The target was the antitoxin Xre/MbcA/ParS-like toxin-binding domain-containing protein from Paenibacillus.

Target sequence: MELDVFLKAYKEENWKDYLEFCRGANVDYKTQLGEITLPEDIAVVLCYRFGENEATKWLHKQVPALGNIQPKELLSNERGQNILRAVLMRLPD

Starting antibody Fv, numbered sequentially along each chain: VH: QVQLVESGGGVVQPGRSLRLSCAASGFTFSFKVMHWVRQAPGKGLEWVAIIRFRRGRKYYADSVKGRFTISRDNSKNTLHLQMNSLRAEDTAIYYCARDTFIPLEYDYYYVIDVWGQGTTVTVSS VL: QSVLTQPPSVSEAPRQRVTISCSGSSSNIRGYYINWYQQFPGKAPKLLIYYNDKRPSGVSDRFSGSKSGTSASLAISGLQSEDEAYYYCAARKRFRFEVVFGGGTKLTVL

Backbone model:
């Protein structure tokens, strides 16, 4: 379904460019949000987009664009992490 | 019908302030990124500022940083531009503009798709 | 600093075809999306072409856009007197807030 579309859309050069943009905003971030441990690059972008509190909430929501799974479920392996990276680049604002 | 209507322009002396407003209708204002873009007499278009909607992040052209503040009031469907320390080079028609997110299968982009008719600011001695 | 260069003016006879170029100066527009806007005197700009070559609903297929390497073009076929206007290219990059406008091109239909 839709998850494979995100993986096909994922391009590492686009992620690196987006990450650089997000780092430029100098927004505070944490790699540990409650019980969830994030790769640093994902933590930077997630906190840029949502802030720490809303990022934690979003990671636990059943997100329709993801087939109603919780985004935290994608963190268990590199494939899932790349799907999450692609999703973060494609959400409105 | 989607509509943006600017107001608040006028003639002011250098160093003074003006506040522009933009009334939005015909769409869900709170889910749209918004811009101000200006056009000096006889000149081209110049991007001025953007305000996003999720976290309300604001970005400005270097020429106005520190002097102008973009803001929005989602309860009234209005966009604002507070212009302080006005200079002669700020003389322009100021347009309110809507930025729309367009998803594609393997890509996405933002595009300014709707403009207001503008409000004129003249800064002169 | 990156700027978008457009010819200041172009002219062509009715029913003919004209192209308006848009190029980065010393930097390229690779990685950018190009939009085109039409502006009649005294009026607000109107979106004409987006994402390099796509037309919004309601825009005539006489208008087409293209992008190649370091430049982009707007083509207008079957020119009509109603096409006399200023035309602006605008560059957007993924994940960036600023919009870079070209200087504009005045089209005259003679």
């Amino acid at each position: 379904m839709e998850l494979d579309v995100f993986l096909k859309a994922y391009k590492e050069e686009n992620w690196k460019d987006y990450l650089e943009f997000c780092r430029g905003a100098n927004v505070d971030y944490k790699t540990q949000l409650g019980e969830i441990t994030l790769p640093e690059d994902i933590a930077v972008v997630l906190c840029y987009r949502f802030g720490e509190n809303e990022a934690t909430k979003w990671l636990h929501k059943q997100v329709p664009a993801l087939g109603n799974i919780q985004p935290k479920e994608l963190l268990s392996n590199e494939r899932g992490q790349n799907i999450l990276r692609a999703v973060l680049m494609r959400l409105p604002d | 019908q989607v509509q943006l209507v600017e107001s608040g322009g006028g003639v002011v002396q250098p160093g003074r302030s003006l506040r522009l407003s933009c009334a939005a209708s015909g769409f869900t204002f709170s889910f749209k990124v918004m811009h101000w873009v200006r056009q000096a007499p006889g000149k081209g278009l110049e991007w001025v500022a953007i305000i996003r909607f999720r976290r309300g992040r604001k970005y400005y052209a270097d020429s106005v940083k520190g002097r102008f503040t973009i803001s929005r009031d989602n309860s009234k469907n209005t966009l604002h531009l507070q212009m302080n320390s006005l200079r002669a080079e700020d003389t322009a028609i100021y347009y309110c503009a809507r930025d729309t997110f367009i998803p594609l299968e393997y890509d996405y982009y933002y595009v300014i798709d709707v403009w207001g008719q503008g409000t004129t600011v003249t800064v002169s001695s | 600093q990156s700027v978008l260069t457009q010819p200041p003016s172009v002219s062509e006879a009715p029913r003919q075809r004209v192209t308006i170029s848009c190029s980065g100066s010393s930097s390229n527009i690779r990685g950018y999306y190009i939009n085109w806007y039409q502006q009649f005197p005294g009026k607000a700009p109107k979106l004409l072409i987006y994402y390099n070559d796509k037309r919004p609903s309601g825009v005539s297929d006489r208008f087409s856009g293209s992008k190649s390497g370091t430049s982009a073009s707007l083509a207008i076929s079957g020119l009509q007197s109603e096409d006399e206007a200023y035309y602006y290219c605008a560059a957007r990059k993924r994940f960036r807030f600023e919009v870079v406008f070209g200087g504009g091109t005045k089209l005259t239909v003679l």

The effect of each change was inferred from a modelled complex, so structures and outcomes alike were computed rather than measured.

## Mutant 1

With heavy-chain Phe53Tyr and Phe101Val, predicted affinity fell sharply. In the parent sequence, Phe53 in CDR-H2 lay against target Pro92 and Asp93, and Phe101 in CDR-H3 covered target Arg90, Leu91 and Pro92. The mutant could not be placed reliably. Valine may have been too short to cover that stretch, but the two effects could not be separated.

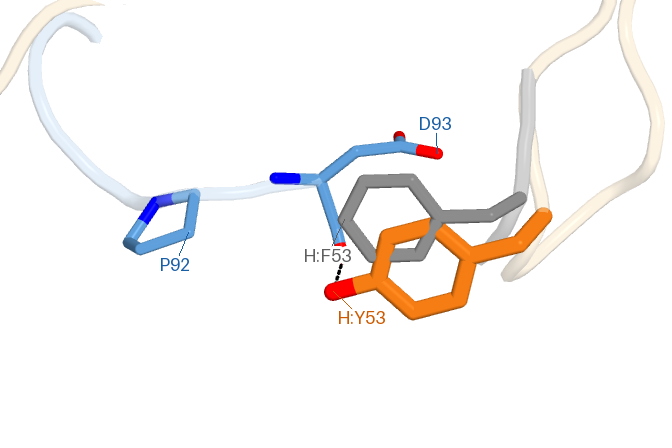
Heavy-chain Phe53Tyr near target Pro92 and Asp93, with the old side chain gray, the new one orange and target residues blue. The close-ups each come from a single predicted structure, whose polar contacts are dashed; the discussion ignores those that don't recur across predictions.

## Mutant 2

Heavy-chain Arg57Gly and Tyr110Phe brought a large fall in predicted affinity. Arg57 in CDR-H2 had rested on target Tyr48 and hydrogen-bonded to its backbone, while Tyr110 in CDR-H3 had bonded to the backbone of target Asp93. Glycine has no side chain and phenylalanine no hydroxyl, so either loss might explain why no dependable pose emerged.

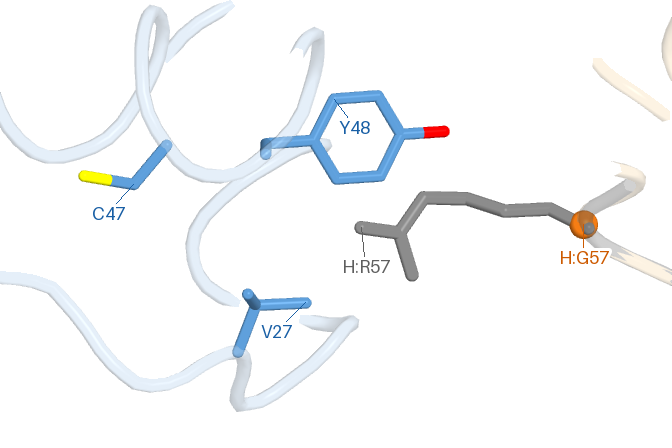
Heavy-chain Arg57Gly laid onto the parent pose, near target Val27, Cys47 and Tyr48.

## Mutant 3

Heavy-chain Phe53Lys lowered predicted affinity. The binding arrangement became uncertain, even though lysine could in principle pair with target Asp93. A flexible, charged chain was probably a poor replacement for the ring that had packed there, particularly between heavy-chain Arg52 and Arg54.

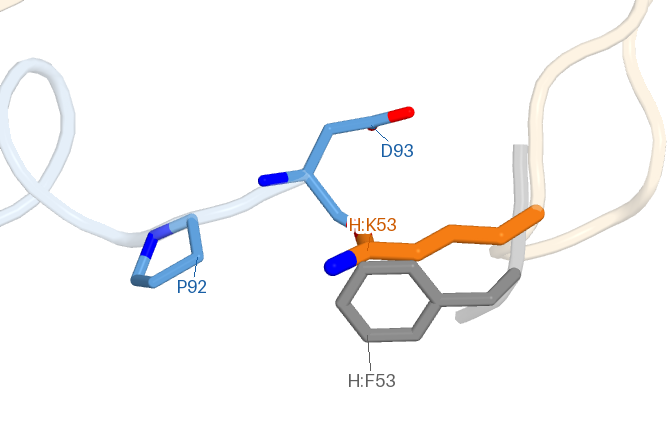
Heavy-chain Phe53Lys near target Pro92 and Asp93.

## Mutant 4

Heavy-chain Phe53Leu and Tyr108Phe left predicted affinity about level. Leu53 still packed on target Asp93, but lost the contact with Pro92, and the backbones of heavy-chain residues 53 and 54 no longer bonded to Asp93. In CDR-H3, Phe108 stayed against target Met89 and Arg90 without the tyrosine's hydrogen bond to the Met89 backbone. These losses were either cheap or offset, and the parent sequence was kept.

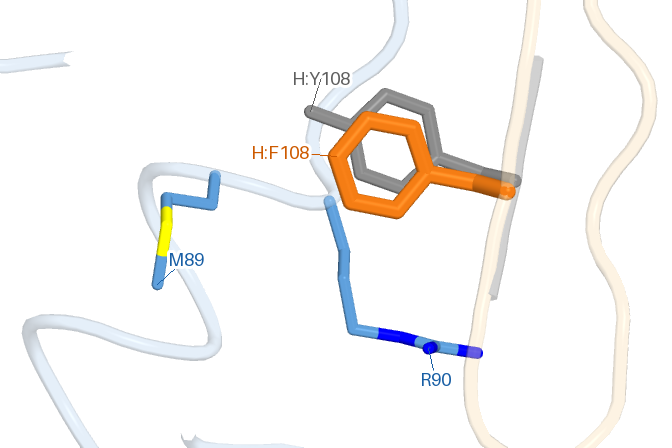
Heavy-chain Tyr108Phe near target Met89 and Arg90.

## Mutant 5

On heavy-chain Tyr108Val alone, predicted affinity rose. Valine kept the packing on target Arg90 but gave up both the packing and the hydrogen bond at Met89. Elsewhere, light-chain Arg94 in CDR-L3 came to rest on target Asn14. The smaller side chain may have let the neighbouring loops settle closer. This mutant became the parent sequence.

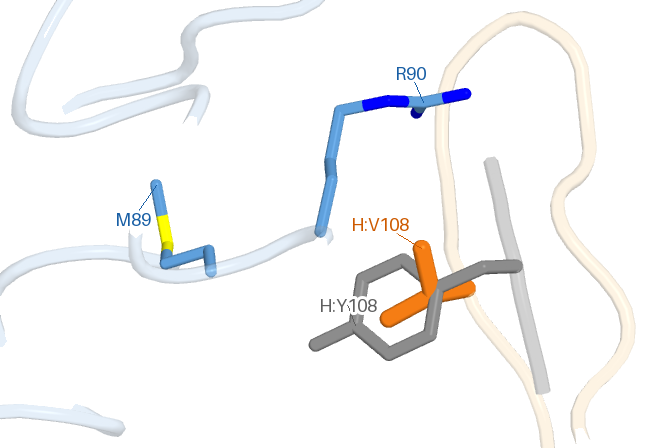
Heavy-chain Tyr108Val near target Met89 and Arg90.

## Mutant 6

Combining heavy-chain Phe53Tyr with Asp107Ser sent predicted affinity far down. No convincing complex was obtained. Asp107 in CDR-H3 had only grazed target Arg90, so its contacts explained little, although its charge might have mattered near that arginine or within the loop. Neither change could be blamed individually.

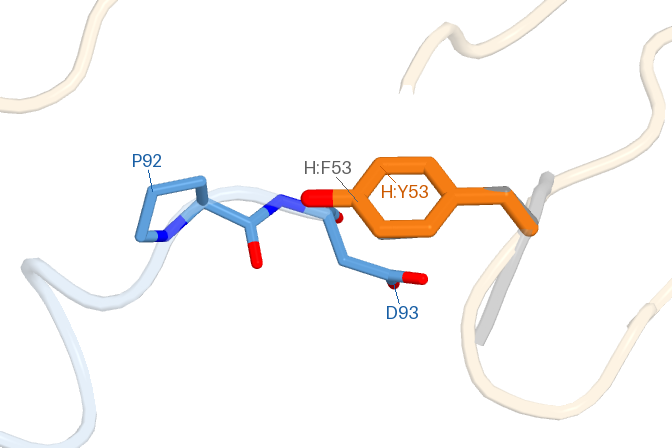
Heavy-chain Phe53Tyr near target Pro92 and Asp93.

## Mutant 7

With heavy-chain Phe53Tyr and Tyr110Arg, predicted affinity rose. Tyr53 kept the packing on target Asp93 and the hydrogen bond from its own backbone, though not the packing on Pro92. Arg110 only brushed those two residues, whereas Tyr110 had packed on Asp93 and bonded to its backbone.

The contacts did not explain the gain, though added positive charge near the acidic end of the target may have helped. Tyr53 was evidently acceptable here, which cast suspicion on its partners in mutants 1 and 6. Both changes were carried forward.

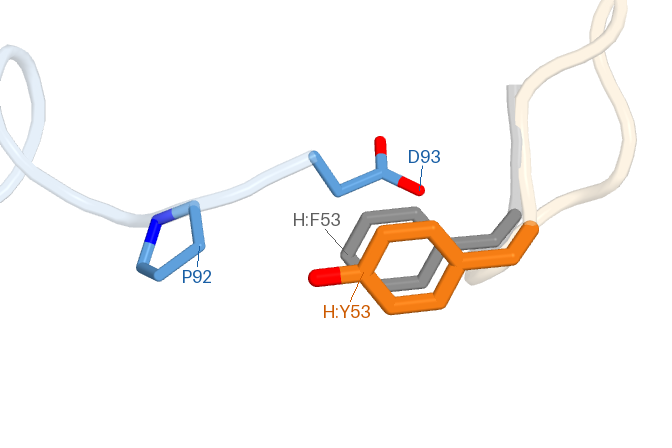
Heavy-chain Phe53Tyr near target Pro92 and Asp93.

## Mutant 8

Heavy-chain Tyr53Ser and Tyr59Asp reduced predicted affinity. Ser53 bonded to the backbone of target Asp93 but lacked the ring's packing, and heavy-chain Arg52 and Arg54 each lost a hydrogen bond to that residue. In the same loop, Tyr59 had bonded to target Tyr48, whereas Asp59 made no lasting contact. A new bond from heavy-chain Arg57 to Tyr48 apparently did not compensate.

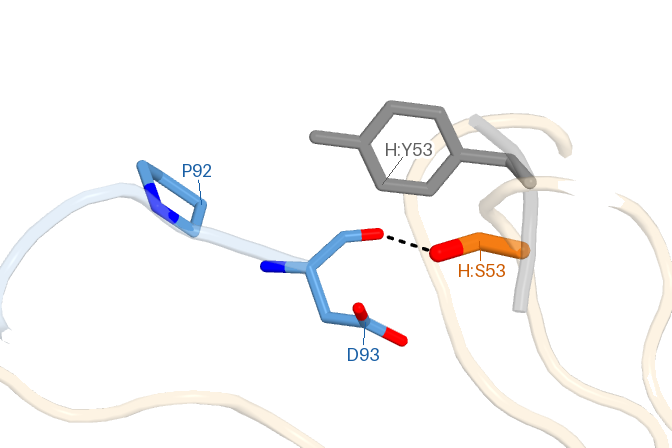
Heavy-chain Tyr53Ser near target Pro92 and Asp93.

## Mutant 9

For light-chain Arg94His and Phe95Lys, both in CDR-L3, predicted affinity fell steeply. Arg94 had lain on target Asn14, and Phe95 had spanned target Asn14, Asp17, Tyr18 and Met89. The mutant found no settled position. Putting a charge where a ring had met a partly hydrophobic surface was a plausible cause, but the histidine may also have contributed.

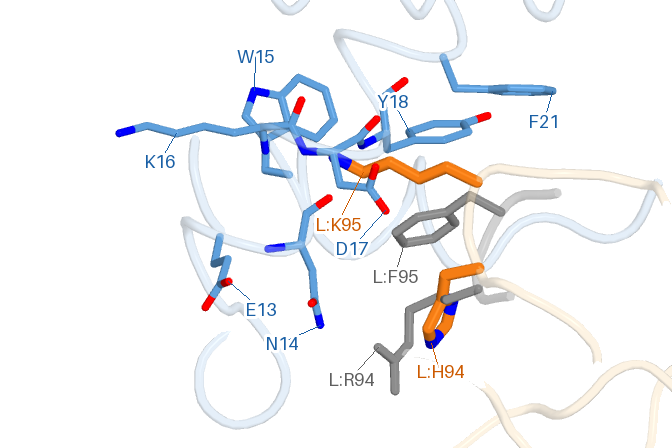
Light-chain Phe95Lys and Arg94His laid onto the parent pose, near target Glu13, Asn14, Trp15, Lys16, Asp17, Tyr18 and Phe21.

## Mutant 10

Heavy-chain Phe101Leu caused a large drop in predicted affinity. Leucine hardly reached target Arg90, Leu91 and Pro92, all of which the phenylalanine had packed against. New packing of heavy-chain Arg52 on target Tyr48 did not make up the loss. Hydrophobicity alone seemed insufficient without a broad, flat ring, a reading that also fitted the valine in mutant 1.

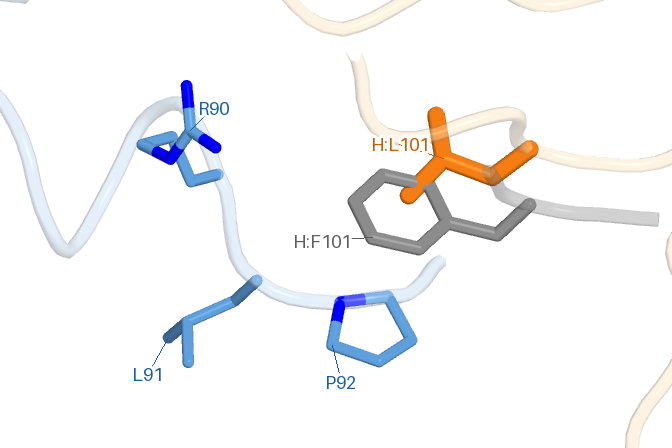
Heavy-chain Phe101Leu near target Arg90, Leu91 and Pro92.

## Mutant 11

After heavy-chain Arg52Leu and Tyr53Met, predicted affinity was far lower. Arg52 had formed a salt bridge with target Asp93 and hydrogen bonds to its backbone and to target Tyr48, despite lying near the positive target Arg49. In the mutant the antibody shifted, putting Leu52 on target Phe21 and Gly24, and Met53 on target Phe21, Ala25 and Tyr48.

Heavy-chain Arg54 let go of Asp93, and heavy-chain Arg55 lost its bond to target Phe50. Heavy-chain Phe101 and Arg110 engaged Asp93 instead, but the polar anchoring of CDR-H2 appeared hard to replace.

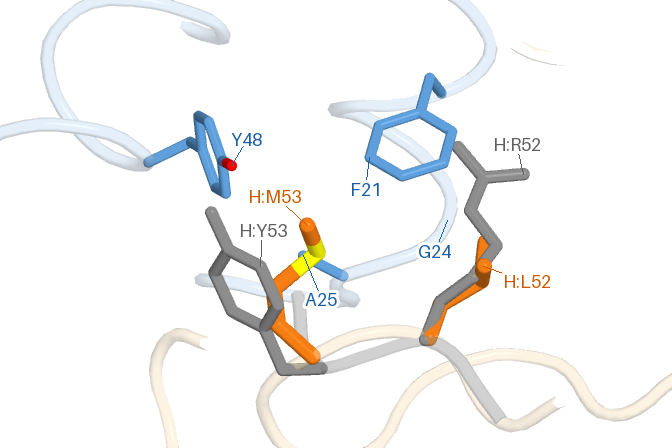
Heavy-chain Arg52Leu and Tyr53Met, with the old binder laid onto the new pose, near target Phe21, Gly24, Ala25 and Tyr48.

## Mutant 12

Predicted affinity, with heavy-chain Arg55Asn in CDR-H2, fell. Arginine had packed on target Phe50 and hydrogen-bonded to its backbone. Asparagine made only glancing contact with target Tyr48, Arg49 and Asp93, and was probably too short to reach the same backbone.

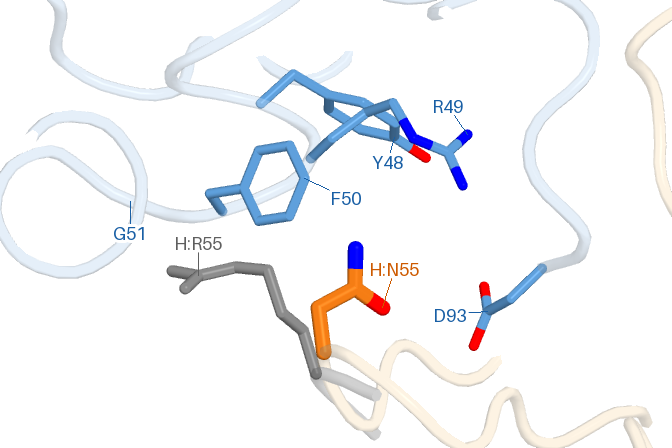
Heavy-chain Arg55Asn near target Tyr48, Arg49, Phe50, Gly51 and Asp93.

## Mutant 13

Heavy-chain Tyr53Asn led to a fall in predicted affinity. Like serine before it, asparagine bonded to the backbone of target Asp93 instead of packing against the residue. Heavy-chain Arg52 and Arg54 again lost hydrogen bonds to Asp93, and Arg54 also lost its packing there, while Arg52 gained packing on target Tyr48. A small polar residue seemed to support the loop less well than a bulky, uncharged one.

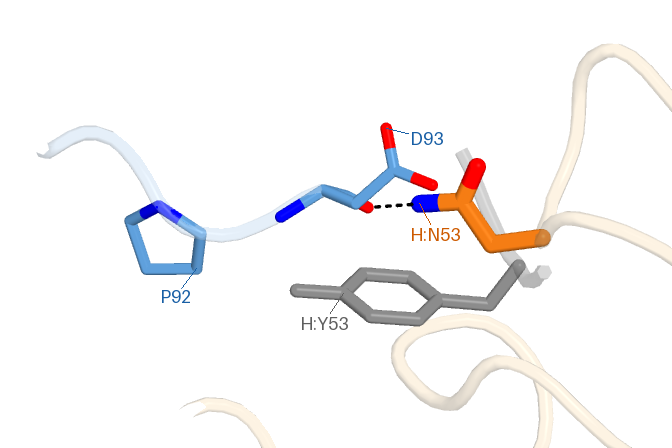
Heavy-chain Tyr53Asn near target Pro92 and Asp93.

## Mutant 14

With heavy-chain Arg52Lys and Asp107Tyr, predicted affinity fell a long way. Lys52 reproduced the arginine's contacts, including the salt bridge to target Asp93, and Tyr107 merely skimmed target Met89 and Arg90. However, heavy-chain Phe101 came away from target Arg90 and Leu91, which may have outweighed new contacts by heavy-chain Arg57, Tyr59 and Glu105. Asp107 might help shape CDR-H3, since both mutants lacking it fared poorly, but it was never changed alone.

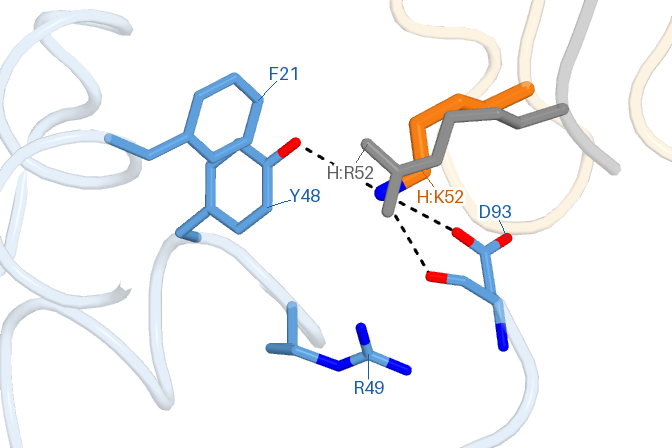
Heavy-chain Arg52Lys near target Phe21, Tyr48, Arg49 and Asp93.

## Mutant 15

Heavy-chain Val33Ser and Pro103Gln raised predicted affinity. In CDR-H1, Ser33 lightly touched target Asp93, where valine had made no persistent contact. In CDR-H3, proline had only brushed target Arg90, whereas the glutamine amide hydrogen-bonded to its backbone. That bond was a plausible source of the gain, although the changes were not tested separately. Both were kept.

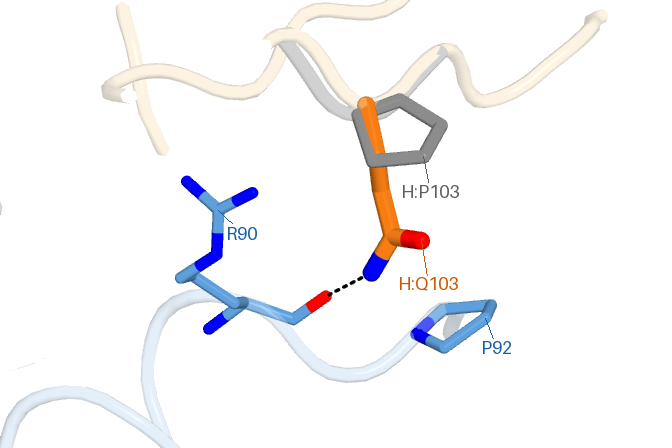
Heavy-chain Pro103Gln near target Arg90 and Pro92.

## Resulting design

Mutant 15 was the best overall, with a confidently modelled interface and predicted affinity far above the start. It carried heavy-chain Val33Ser, Phe53Tyr, Pro103Gln, Tyr108Val and Tyr110Arg.

Final sequence: VH: QVQLVESGGGVVQPGRSLRLSCAASGFTFSFKSMHWVRQAPGKGLEWVAIIRYRRGRKYYADSVKGRFTISRDNSKNTLHLQMNSLRAEDTAIYYCARDTFIQLEYDVYRVIDVWGQGTTVTVSS VL: QSVLTQPPSVSEAPRQRVTISCSGSSSNIRGYYINWYQQFPGKAPKLLIYYNDKRPSGVSDRFSGSKSGTSASLAISGLQSEDEAYYYCAARKRFRFEVVFGGGTKLTVL

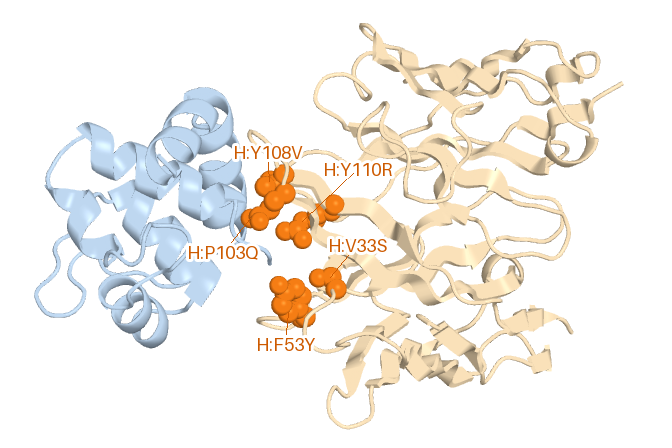
The whole final complex, with the target pale blue, the binder pale orange and side chains that differ from the start as orange spheres.

## What the predictions favored

The predictions favored a close hold on the end of the target, from Arg90 to Asp93. On the heavy chain, that meant an aromatic ring at 101, a salt-bridging arginine at 52, a bulky uncharged residue at 53 and backbone bonds from 53 and 54. A compact valine suited 108, and Gln103 joined Leu104 in bonding to target Arg90. Long arginines at 55 and 57 reached the target backbone at Phe50 and Tyr48.

On the light chain, Arg94 and Phe95 met target Asn14, with the ring extending to Tyr18 and Met89. Light-chain Arg96 paired with target Asp17 and, with Phe97, covered target Phe21, although these two positions were never varied.

The clearest changes to avoid were heavy-chain leucine at 101, lysine or small polar residues at 53, and asparagine at 55. Replacing heavy-chain Arg52, Arg57, Tyr59 or Asp107, or light-chain Arg94 and Phe95, was also disfavored, but only on the evidence of paired changes.